User: The target is a nucleotidyltransferase family protein from Curtobacterium.

Target sequence: MKAADTRLSIPLAVYADEVIAAAHRFRLENVRVFGSTIRGHDTADSDIDLLVSLTAATSLFDLVGFAHAAESITGFPVDVLTDDLDDDVHFRQVLDEAVPL

Starting nanobody, numbered sequentially: QVKLQESGGGLVQPGESLTLSCAVSVRLDDLLRLGWYRQAPGKQREMVASINILGTTNYLDSVKGRFTVSRDNTKNTVKLQMNSLKPEDTAIYYCNARELVGGPVTNYWGQGTQVTVSS

Co-folded model of the target and the binder:
Amino acid sequence: MKAADTRLSIPLAVYADEVIAAAHRFRLENVRVFGSTIRGHDTADSDIDLLVSLTAATSLFDLVGFAHAAESITGFPVDVLTDDLDDDVHFRQVLDEAVPL
Amino acid sequence: QVKLQESGGGLVQPGESLTLSCAVSVRLDDLLRLGWYRQAPGKQREMVASINILGTTNYLDSVKGRFTVSRDNTKNTVKLQMNSLKPEDTAIYYCNARELVGGPVTNYWGQGTQVTVSS
């Protein structure tokens, strides 16, 4: 199956609405993608990197539940970051490069 | 309240290694994120490494490949393995924890431990 040109971004694009709906179900918002998927260097062996916003109602269980749901929907391992990062200059690149799902 | 206590700092030569440890007063699985920050004199505090409840880690670019953050849930400790230390790594290192409490996250900080890499 896997070709050199196959990217994780294709399954993510196909399932984007489903991933967004899962995020809302788990009280998360503003689902974005970053990392190698954005730069076109993703492969079938890469993780999907997602960035989300917490809400006033979000619990730790919601975050874990969303990560599991996103992996189930896309079929690939998912790393999830929250955008509660401080004004730390080294995370600015992640925040600046992240794009809406 | 979350209490954090760092240990393991010291004076080393360039290229040497140190392991920082942070004792945490609550279960690590009750925290959104744990990490290490550093502050050199006259500079802003910067995040060096973090690990969240999902096990996702993040590193400052200049330490990536040299530093490793880890957590031990049975001992309620967070560690920072620092290899190939350079003079620019000289700073006070702070343990940080983030708790999610029905709203904005709450930060807790340790007192800091000094790491000095001779030039």
């Amino acid at each position: 199956m896997k070709a050199a040109d196959t990217r994780l971004s294709i399954p993510l694009a196909v399932y984007a609405d489903e991933v967004i709906a899962a995020a809302h179900r788990f009280r998360l918002e503003n689902v974005r993608v970053f990392g190698s998927t954005i730069r076109g260097h993703d492969t079938a062996d890469s993780d999907i990197d997602l960035l989300v916003s917490l809400t006033a109602a979000t619990s730790l269980f919601d975050l874990v539940g969303f990560a599991h749901a996103a992996e189930s929907i896309t079929g690939f391992p998912v790393d999830v970051l929250t955008d509660d990062l401080d004004d730390d200059v080294h995370f600015r690149q992640v925040l600046d490069e992240a794009v809406p799902l | 309240q979350v209490k954090l206590q760092e240990s393991g700092g010291g004076l080393v030569q360039p290229g040497e290694s140190l392991t920082l440890s942070c004792a945490v007063s609550v279960r690590l699985d009750d925290l959104l994120r744990l990490g290490w920050y550093r502050q050199a004199p006259g500079k802003q505090r910067e995040m060096v490494a973090s690990i969240n409840i999902l096990g996702t880690t993040n590193y400052l670019d200049s330490v990536k490949g040299r530093f490793t953050v880890s957590r031990d849930n049975t001992k309620n400790t967070v560690k920072l393995q620092m290899n190939s230390l350079k003079p620019e790594d000289t700073a006070i290192y702070y343990c940080n924890a983030r708790e999610l409490v029905g709203g904005p996250v709450t930060n807790y900080w340790g007192q800091g431990t000094q790491v000095t890499v001779s030039s």

Model: All structures and binding outcomes here come from computer prediction, not measurement.

User: The first candidate changes the nanobody by T56N in CDR2, plus R98Y and L100S in CDR3. Thr56 touches target Asp79 and Leu81, Arg98 forms a salt bridge with target Asp84, and Leu100 meets target Leu54 and Ser59. What happens?

Model: Predicted binding is greatly reduced, and no reliable pose emerges. Losing a positive charge and a hydrophobic contact together may be responsible. The starting design remains the template for further replacements.

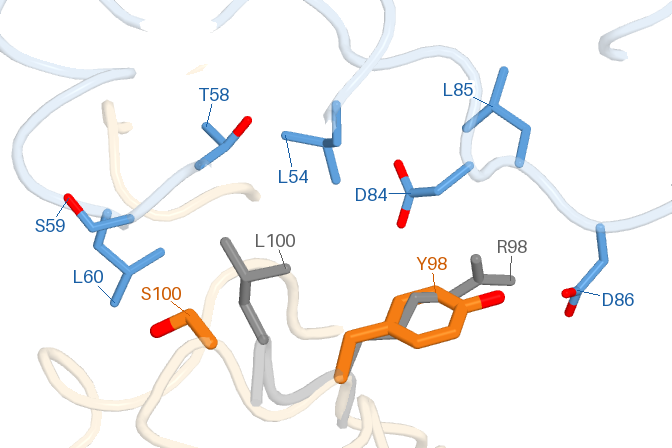
R98Y and L100S overlaid on the earlier pose near target Leu54, Ser59 and Asp84, with old side chains gray, new ones orange and target residues blue. Only one of the repeated predictions is pictured each time, with dashes for its possible hydrogen bonds; a bond that most other predictions lack is treated as absent in the text.

User: What about I53F in CDR2? Ile53 only grazes target Leu60 and Leu63.

Model: The modelled interaction gets stronger, and this becomes the template. Phe53 rests against target Leu60, Leu63 and Val64, so the larger ring probably covers this hydrophobic helix face better. Framework Tyr37 gains a hydrogen bond to target Asp88, although binder Leu32, Asn52 and Leu54 lose contacts.

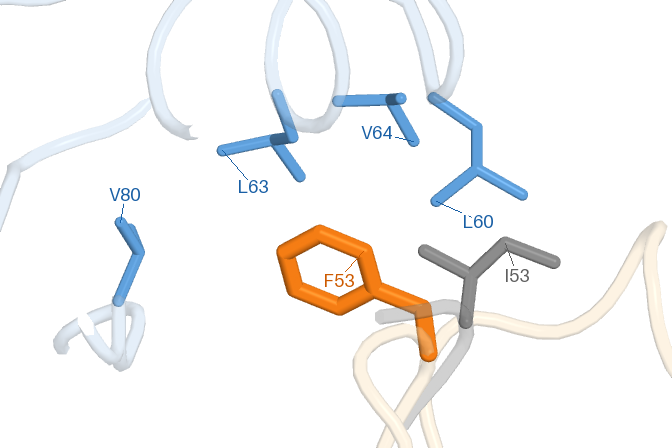
I53F beside target Leu60, Leu63, Val64 and Val80.

User: And L31S and R33K in CDR1, with G103S? Leu31 brushes target Leu60, Arg33 brushes target Leu85 and Asp88, and Gly103 shares a backbone hydrogen bond with target Ala56.

Model: The combination is predicted to be severely damaging and is dropped. Without a dependable pose, contacts cannot explain why.

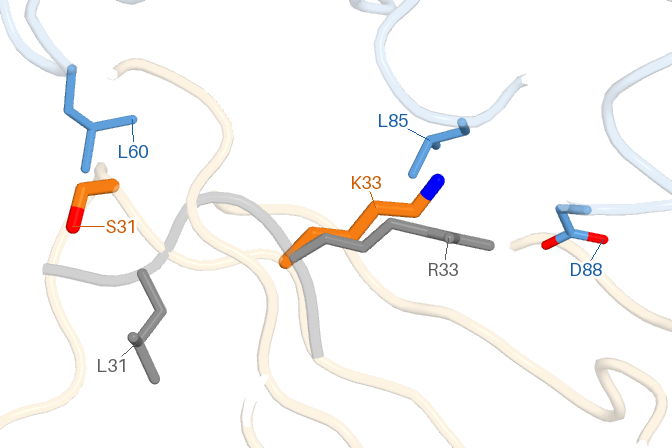
R33K and L31S overlaid on the earlier pose near target Leu60, Leu85 and Asp88.

User: Suppose R33K comes with R98Y and G102S. Arg33 grazes target Leu85 and Asp88, Arg98 touches target Leu85 and pairs with Asp87, and Gly102 skims target Ala56 and Thr58.

Model: Predicted binding is reduced, so the template stays. Lys33 pairs with target Asp88, and Ser102 makes little contact. Tyr98 still meets target Leu85 but cannot form the salt bridge, a plausible cost beside this acidic loop.

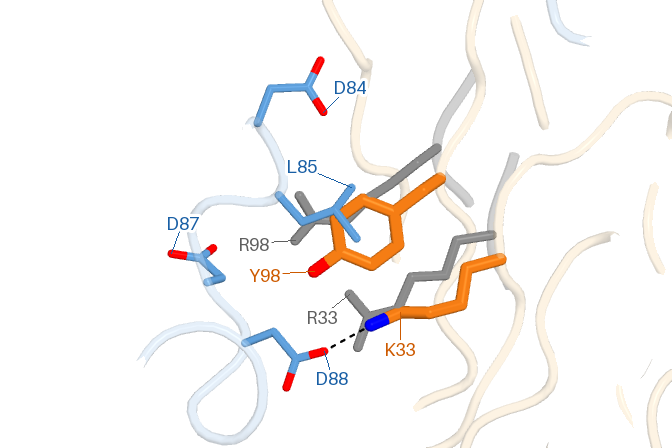
R98Y and R33K near target Asp84, Leu85, Asp87 and Asp88.

User: How does G102L fare alone, given the glycine's faint contact with target Ala56 and Thr58?

Model: It is predicted to be tolerated, with no clear gain, and is not kept. Leu102 reaches target Ala57, but that contact apparently adds little.

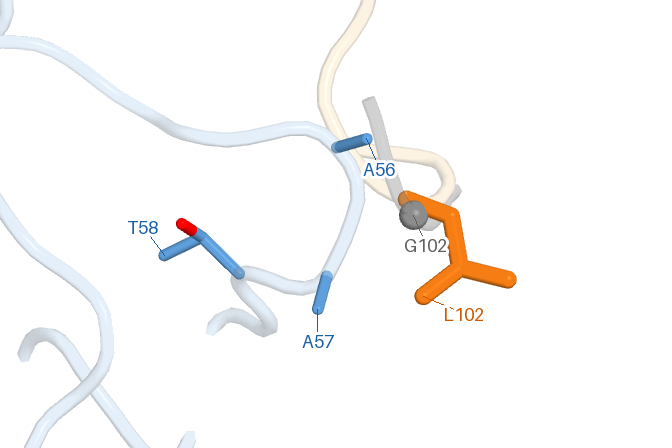
G102L beside target Ala56, Ala57 and Thr58.

User: And D29V in CDR1, where Asp29 just brushes target Leu60?

Model: Predicted binding is essentially unchanged, as is the template. Val29 is equally peripheral, which probably explains why removing the charge matters little.

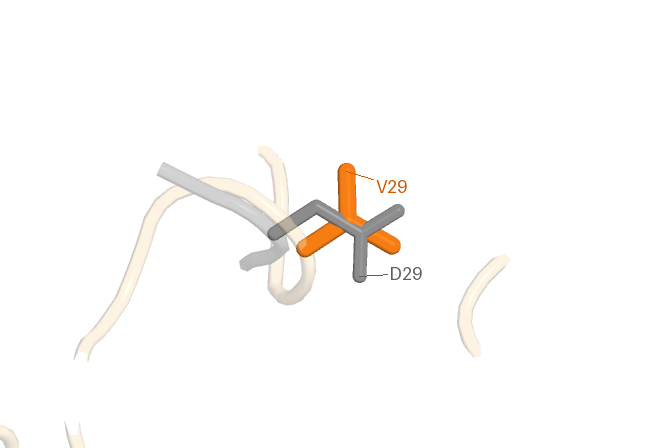
D29V, with no target residue close enough to draw.

User: Consider F53L, T56N and V105Y. Phe53 covers target Leu60, Leu63 and Val64, Thr56 hydrogen-bonds to target Asp79, and Val105 touches target Asp84.

Model: The modelled interaction gets much weaker, with no trustworthy pose, and the candidate is discarded. Losing the ring at 53 is a reasonable suspect, though the other replacements may contribute.

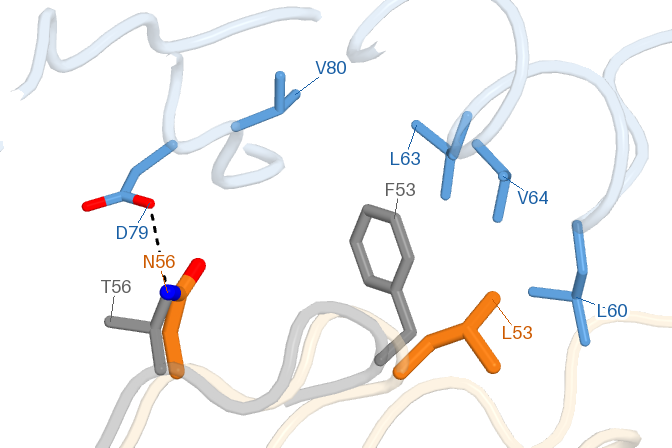
F53L and T56N near target Leu60, Leu63, Val64 and Asp79.

User: What does G103S do by itself? Gly103 has that backbone hydrogen bond to target Ala56.

Model: Predicted binding is about the same, and the template stays. Ser103 has no lasting target contact, so that bond seems dispensable. The earlier loss with L31S and R33K therefore probably involves those CDR1 replacements.

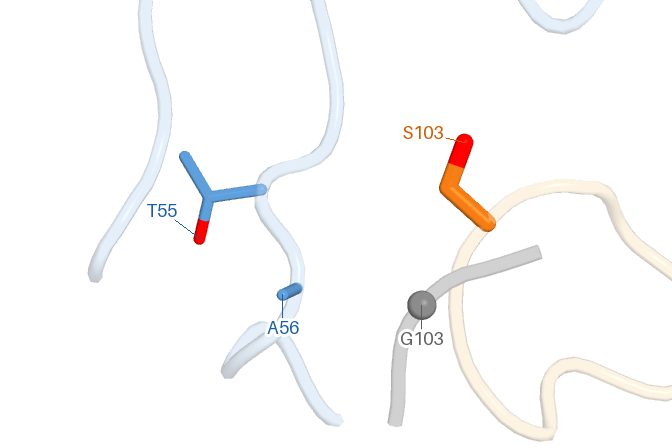
G103S near target Thr55 and Ala56.

User: Next come D30N, L54I and N58H. Asp30 grazes target Leu60, binder Leu54 lies against target Ala67, Asp79 and Val80, and Asn58 brushes target His90.

Model: The set is predicted to be tolerated, without displacing the template. Asn30 stays peripheral, and Ile54 retains only target Asp79. His58 hydrogen-bonds to that aspartate and touches target Leu81 and Phe91, while binder Asn52 and Phe53 gain contacts with target Val80. Gains and losses may cancel.

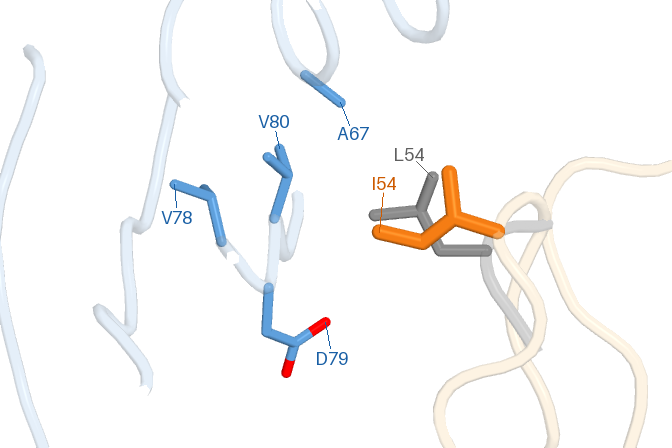
L54I beside target Ala67, Asp79 and Val80.

User: What of N52R, V101Q and N107D? Asn52 lightly touches target Asp79, Val80 and Leu81, while Val101 and Asn107 make no consistent contact.

Model: Predicted binding is improved, and all three enter the template. Arg52 lies along target Leu81, while Gln101 and Asp107 make no steady contact. Binder Arg33 gains a salt bridge to target Asp87 and binder Asn58 a hydrogen bond to target Asp88, though binder Tyr37, Met47 and Thr56 lose contacts. Arginine plausibly suits this acidic neighbourhood, but its contribution is not isolated.

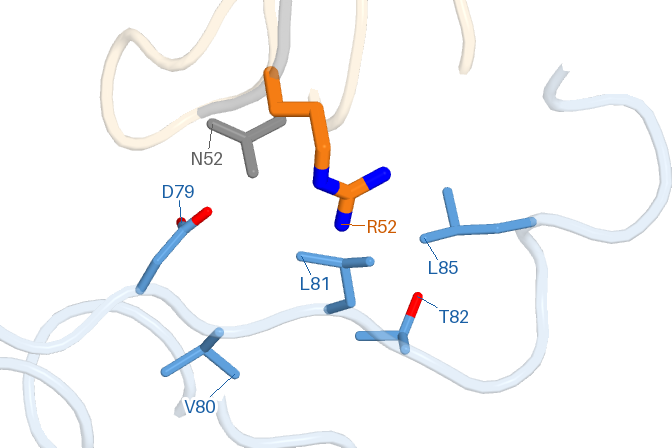
N52R near target Asp79, Val80 and Leu81.

User: How about L32M, T56V and G102E? Leu32 skims target Leu60 and Leu63, Thr56 hydrogen-bonds to target Asp79, and Gly102 skims target Ala56 and Thr58.

Model: This is predicted to be damaging and is not adopted. Met32 reaches target Thr82, binder Asn58 meets target Val89, and Glu102 makes little contact. Val56 touches target Asp79 but has no hydroxyl to bond with it, which may explain part of the loss.

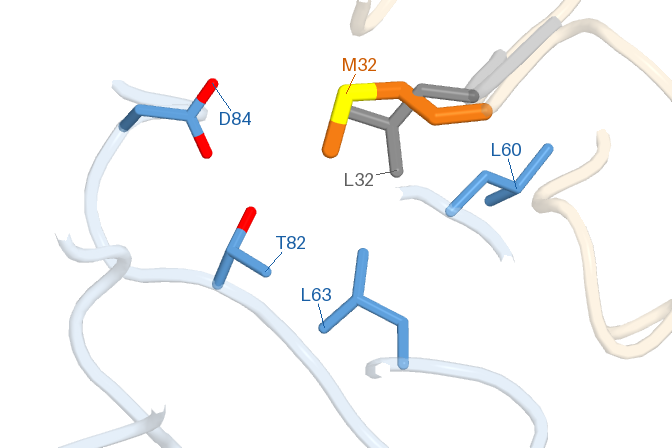
L32M near target Leu60, Leu63 and Thr82.

User: And D30E, L31Y and L32E? All three original residues graze target Leu60, and Leu32 also grazes target Leu63.

Model: Predicted binding is sharply reduced, leaving no credible pose, so the template holds. A charge at 32 may sit badly beside the target's leucines, or the replacements may distort CDR1.

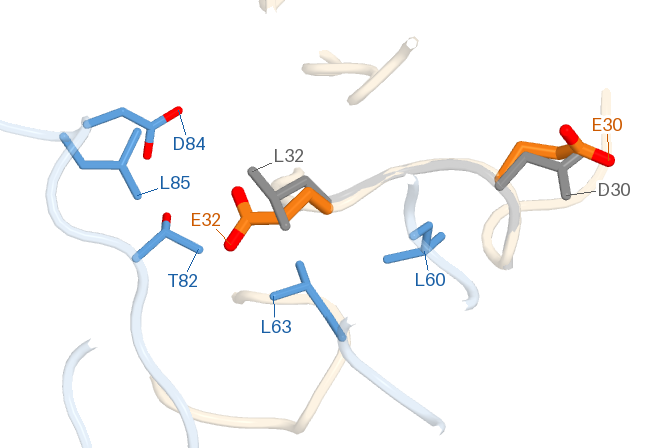
L32E and D30E near target Leu60, Leu63 and Asp84.

User: Take T56S, G102L and P104T. Thr56 hydrogen-bonds to target Asp79, Gly102 brushes target Ala56 and Thr58, and Pro104 has no stable contact.

Model: The trio is predicted to be advantageous and becomes the template. Ser56 preserves the hydrogen bond, Leu102 bonds backbone to backbone with target Thr58, and Thr104 has no persistent contact. Binder Arg33, Phe53 and Arg98 gain contacts with target Leu85, Val80 and Asp84, respectively. Since G102L alone made no clear difference earlier, its companions probably matter, perhaps by letting CDR3 settle differently.

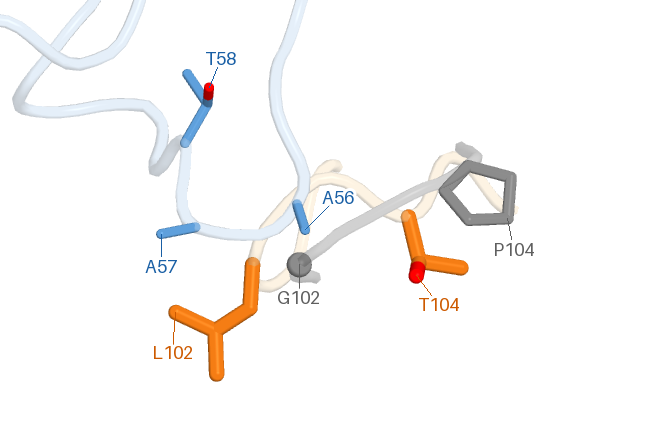
G102L and P104T near target Ala56, Ala57 and Thr58.

User: What follows from R52E, F53W and R98E? Arg52 touches target Leu81 and now pairs with Asp88, Phe53 covers target Leu60, Leu63, Val64 and Val80, and Arg98 pairs with target Asp84 and Asp87.

Model: The modelled interaction gets far weaker, no convincing pose remains, and the template stays. The glutamates probably repel the target's aspartates, so tryptophan cannot be judged separately.

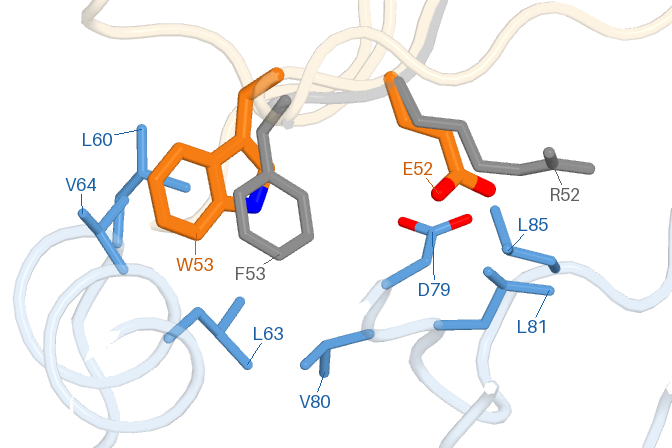
F53W and R52E overlaid on the earlier pose near target Leu60, Val64, Val80 and Leu81.

User: R52N, F53I and S56T restore starting residues. They replace the arginine paired with target Asp88, the ring on the hydrophobic patch and the serine bonded to target Asp79. What is the result?

Model: Predicted binding is reduced, and the reversions are rejected. Asn52 bonds to the backbone of target Val80 but loses the salt bridge, Ile53 only skims the helix, and Thr56 touches target Asp79 and Leu81 without the hydrogen bond. Binder Arg33 and Tyr37 also lose target Asp87. New helix contacts from binder Leu32 and Leu54 apparently fail to compensate.

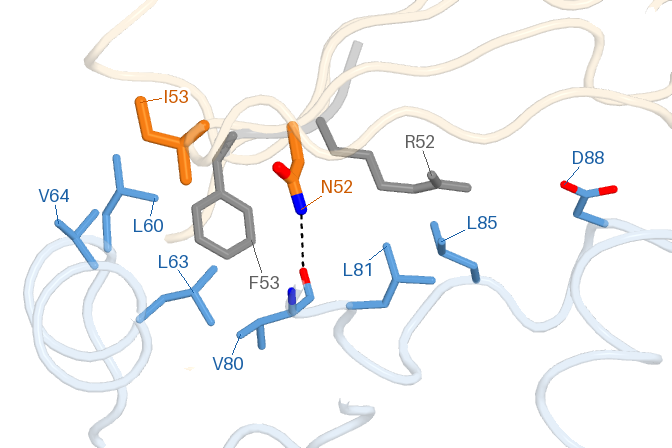
F53I and R52N near target Leu60, Leu63, Val64, Val80 and Asp88.

User: And L32G, R33Q and S56T? Leu32 grazes target Leu60, Leu63, Thr82 and Asp84, Arg33 touches target Leu85 and pairs with Asp87, and Ser56 bonds to target Asp79.

Model: They are predicted to be highly damaging and are set aside. Thr56 keeps the hydrogen bond, but Gly32 and Gln33 make only faint contact. Binder Arg98 shifts from target Asp84 to Leu85, and binder Asp61 loses target His90, though Arg52 gains a salt bridge to target Asp79. Losing the charge at 33 may unsettle the network along the acidic loop.

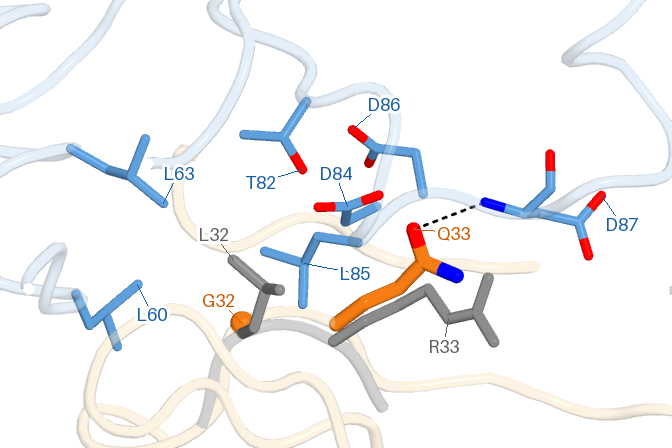
R33Q and L32G near target Leu60, Asp84, Leu85 and Asp87.

User: What about R33P, F53R and R98G? Arg33 pairs with target Asp87, Phe53 covers the hydrophobic patch, and Arg98 pairs with target Asp84 and Asp87.

Model: Predicted binding is drastically reduced, with no reliable pose, and the template stands. Stripping arginines from the acidic loop while placing a charge against hydrophobic residues probably undermines both regions.

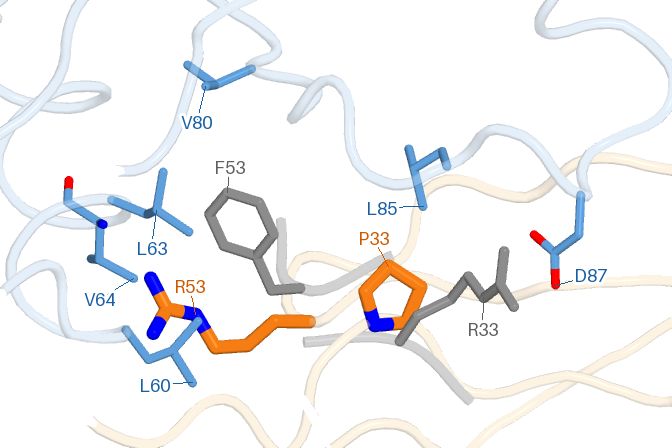
F53R and R33P overlaid on the earlier pose near target Leu60, Val64, Leu85 and Asp87.

User: And L54Y, Y59L and V105H? Binder Leu54 meets target Ala67, Asp79 and Val80, Tyr59 brushes target His90, and Val105 touches target Asp84.

Model: The modelled interaction gets much weaker, so none is kept. The pose is uncertain, and crowding by the rings at 54 or 105 is only a possible explanation.

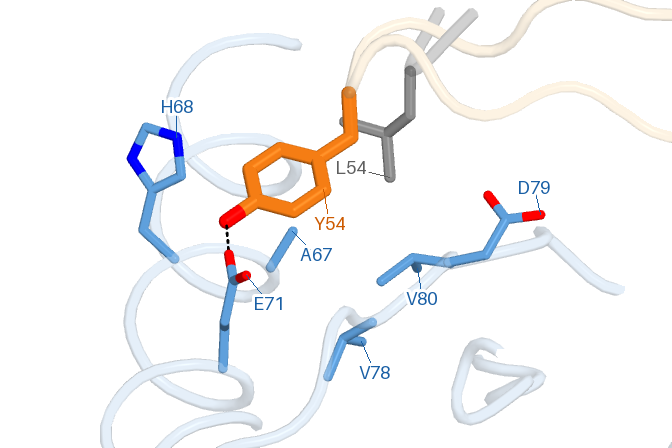
L54Y near target Ala67, Asp79 and Val80.

User: Which design comes out best overall?

Model: It is the template carrying N52R, I53F, T56S, V101Q, G102L, P104T and N107D. Its predicted binding is greatly improved over the start, and its interface is modelled with confidence.

Final sequence: QVKLQESGGGLVQPGESLTLSCAVSVRLDDLLRLGWYRQAPGKQREMVASIRFLGSTNYLDSVKGRFTVSRDNTKNTVKLQMNSLKPEDTAIYYCNARELQLGTVTDYWGQGTQVTVSS

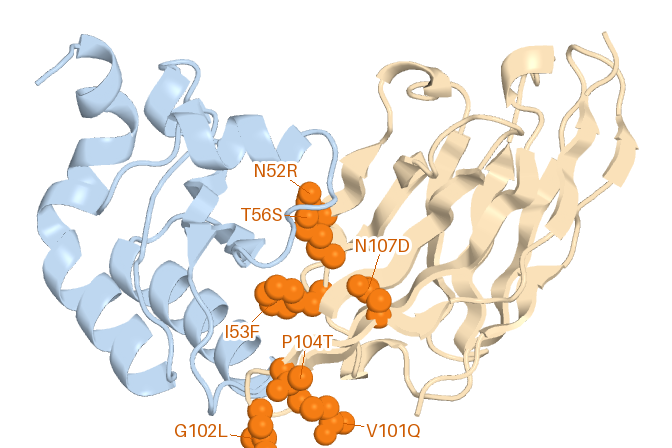
The final complex, with the target pale blue, the binder pale orange and side chains differing from the start as orange spheres.

User: What does this target want from a binder?

Model: The predictions favor hydrophobic contact on the target's helix and positive charge along its acidic loop. Binder Phe53, the only gain traced to a single replacement, covers target Leu60, Leu63, Val64 and Val80, with binder Leu54 alongside. Binder Arg33, Arg52 and Arg98 pair with target Asp84, Asp87 and Asp88, and a small hydroxyl side chain at 56 suits target Asp79.

In CDR3, Leu100 rests against the target loop around Thr58, while the backbone at 102 and 103 hydrogen-bonds to it. Binder positions 29 and 103 tolerate the replacements tested there alone.

The predictions disfavor removing or reversing the arginines' charges, giving up Phe53, putting charge beside the hydrophobic patch, and replacing binder Leu31 or Leu32. These warnings come from combined replacements, so the blame on any one position remains an inference.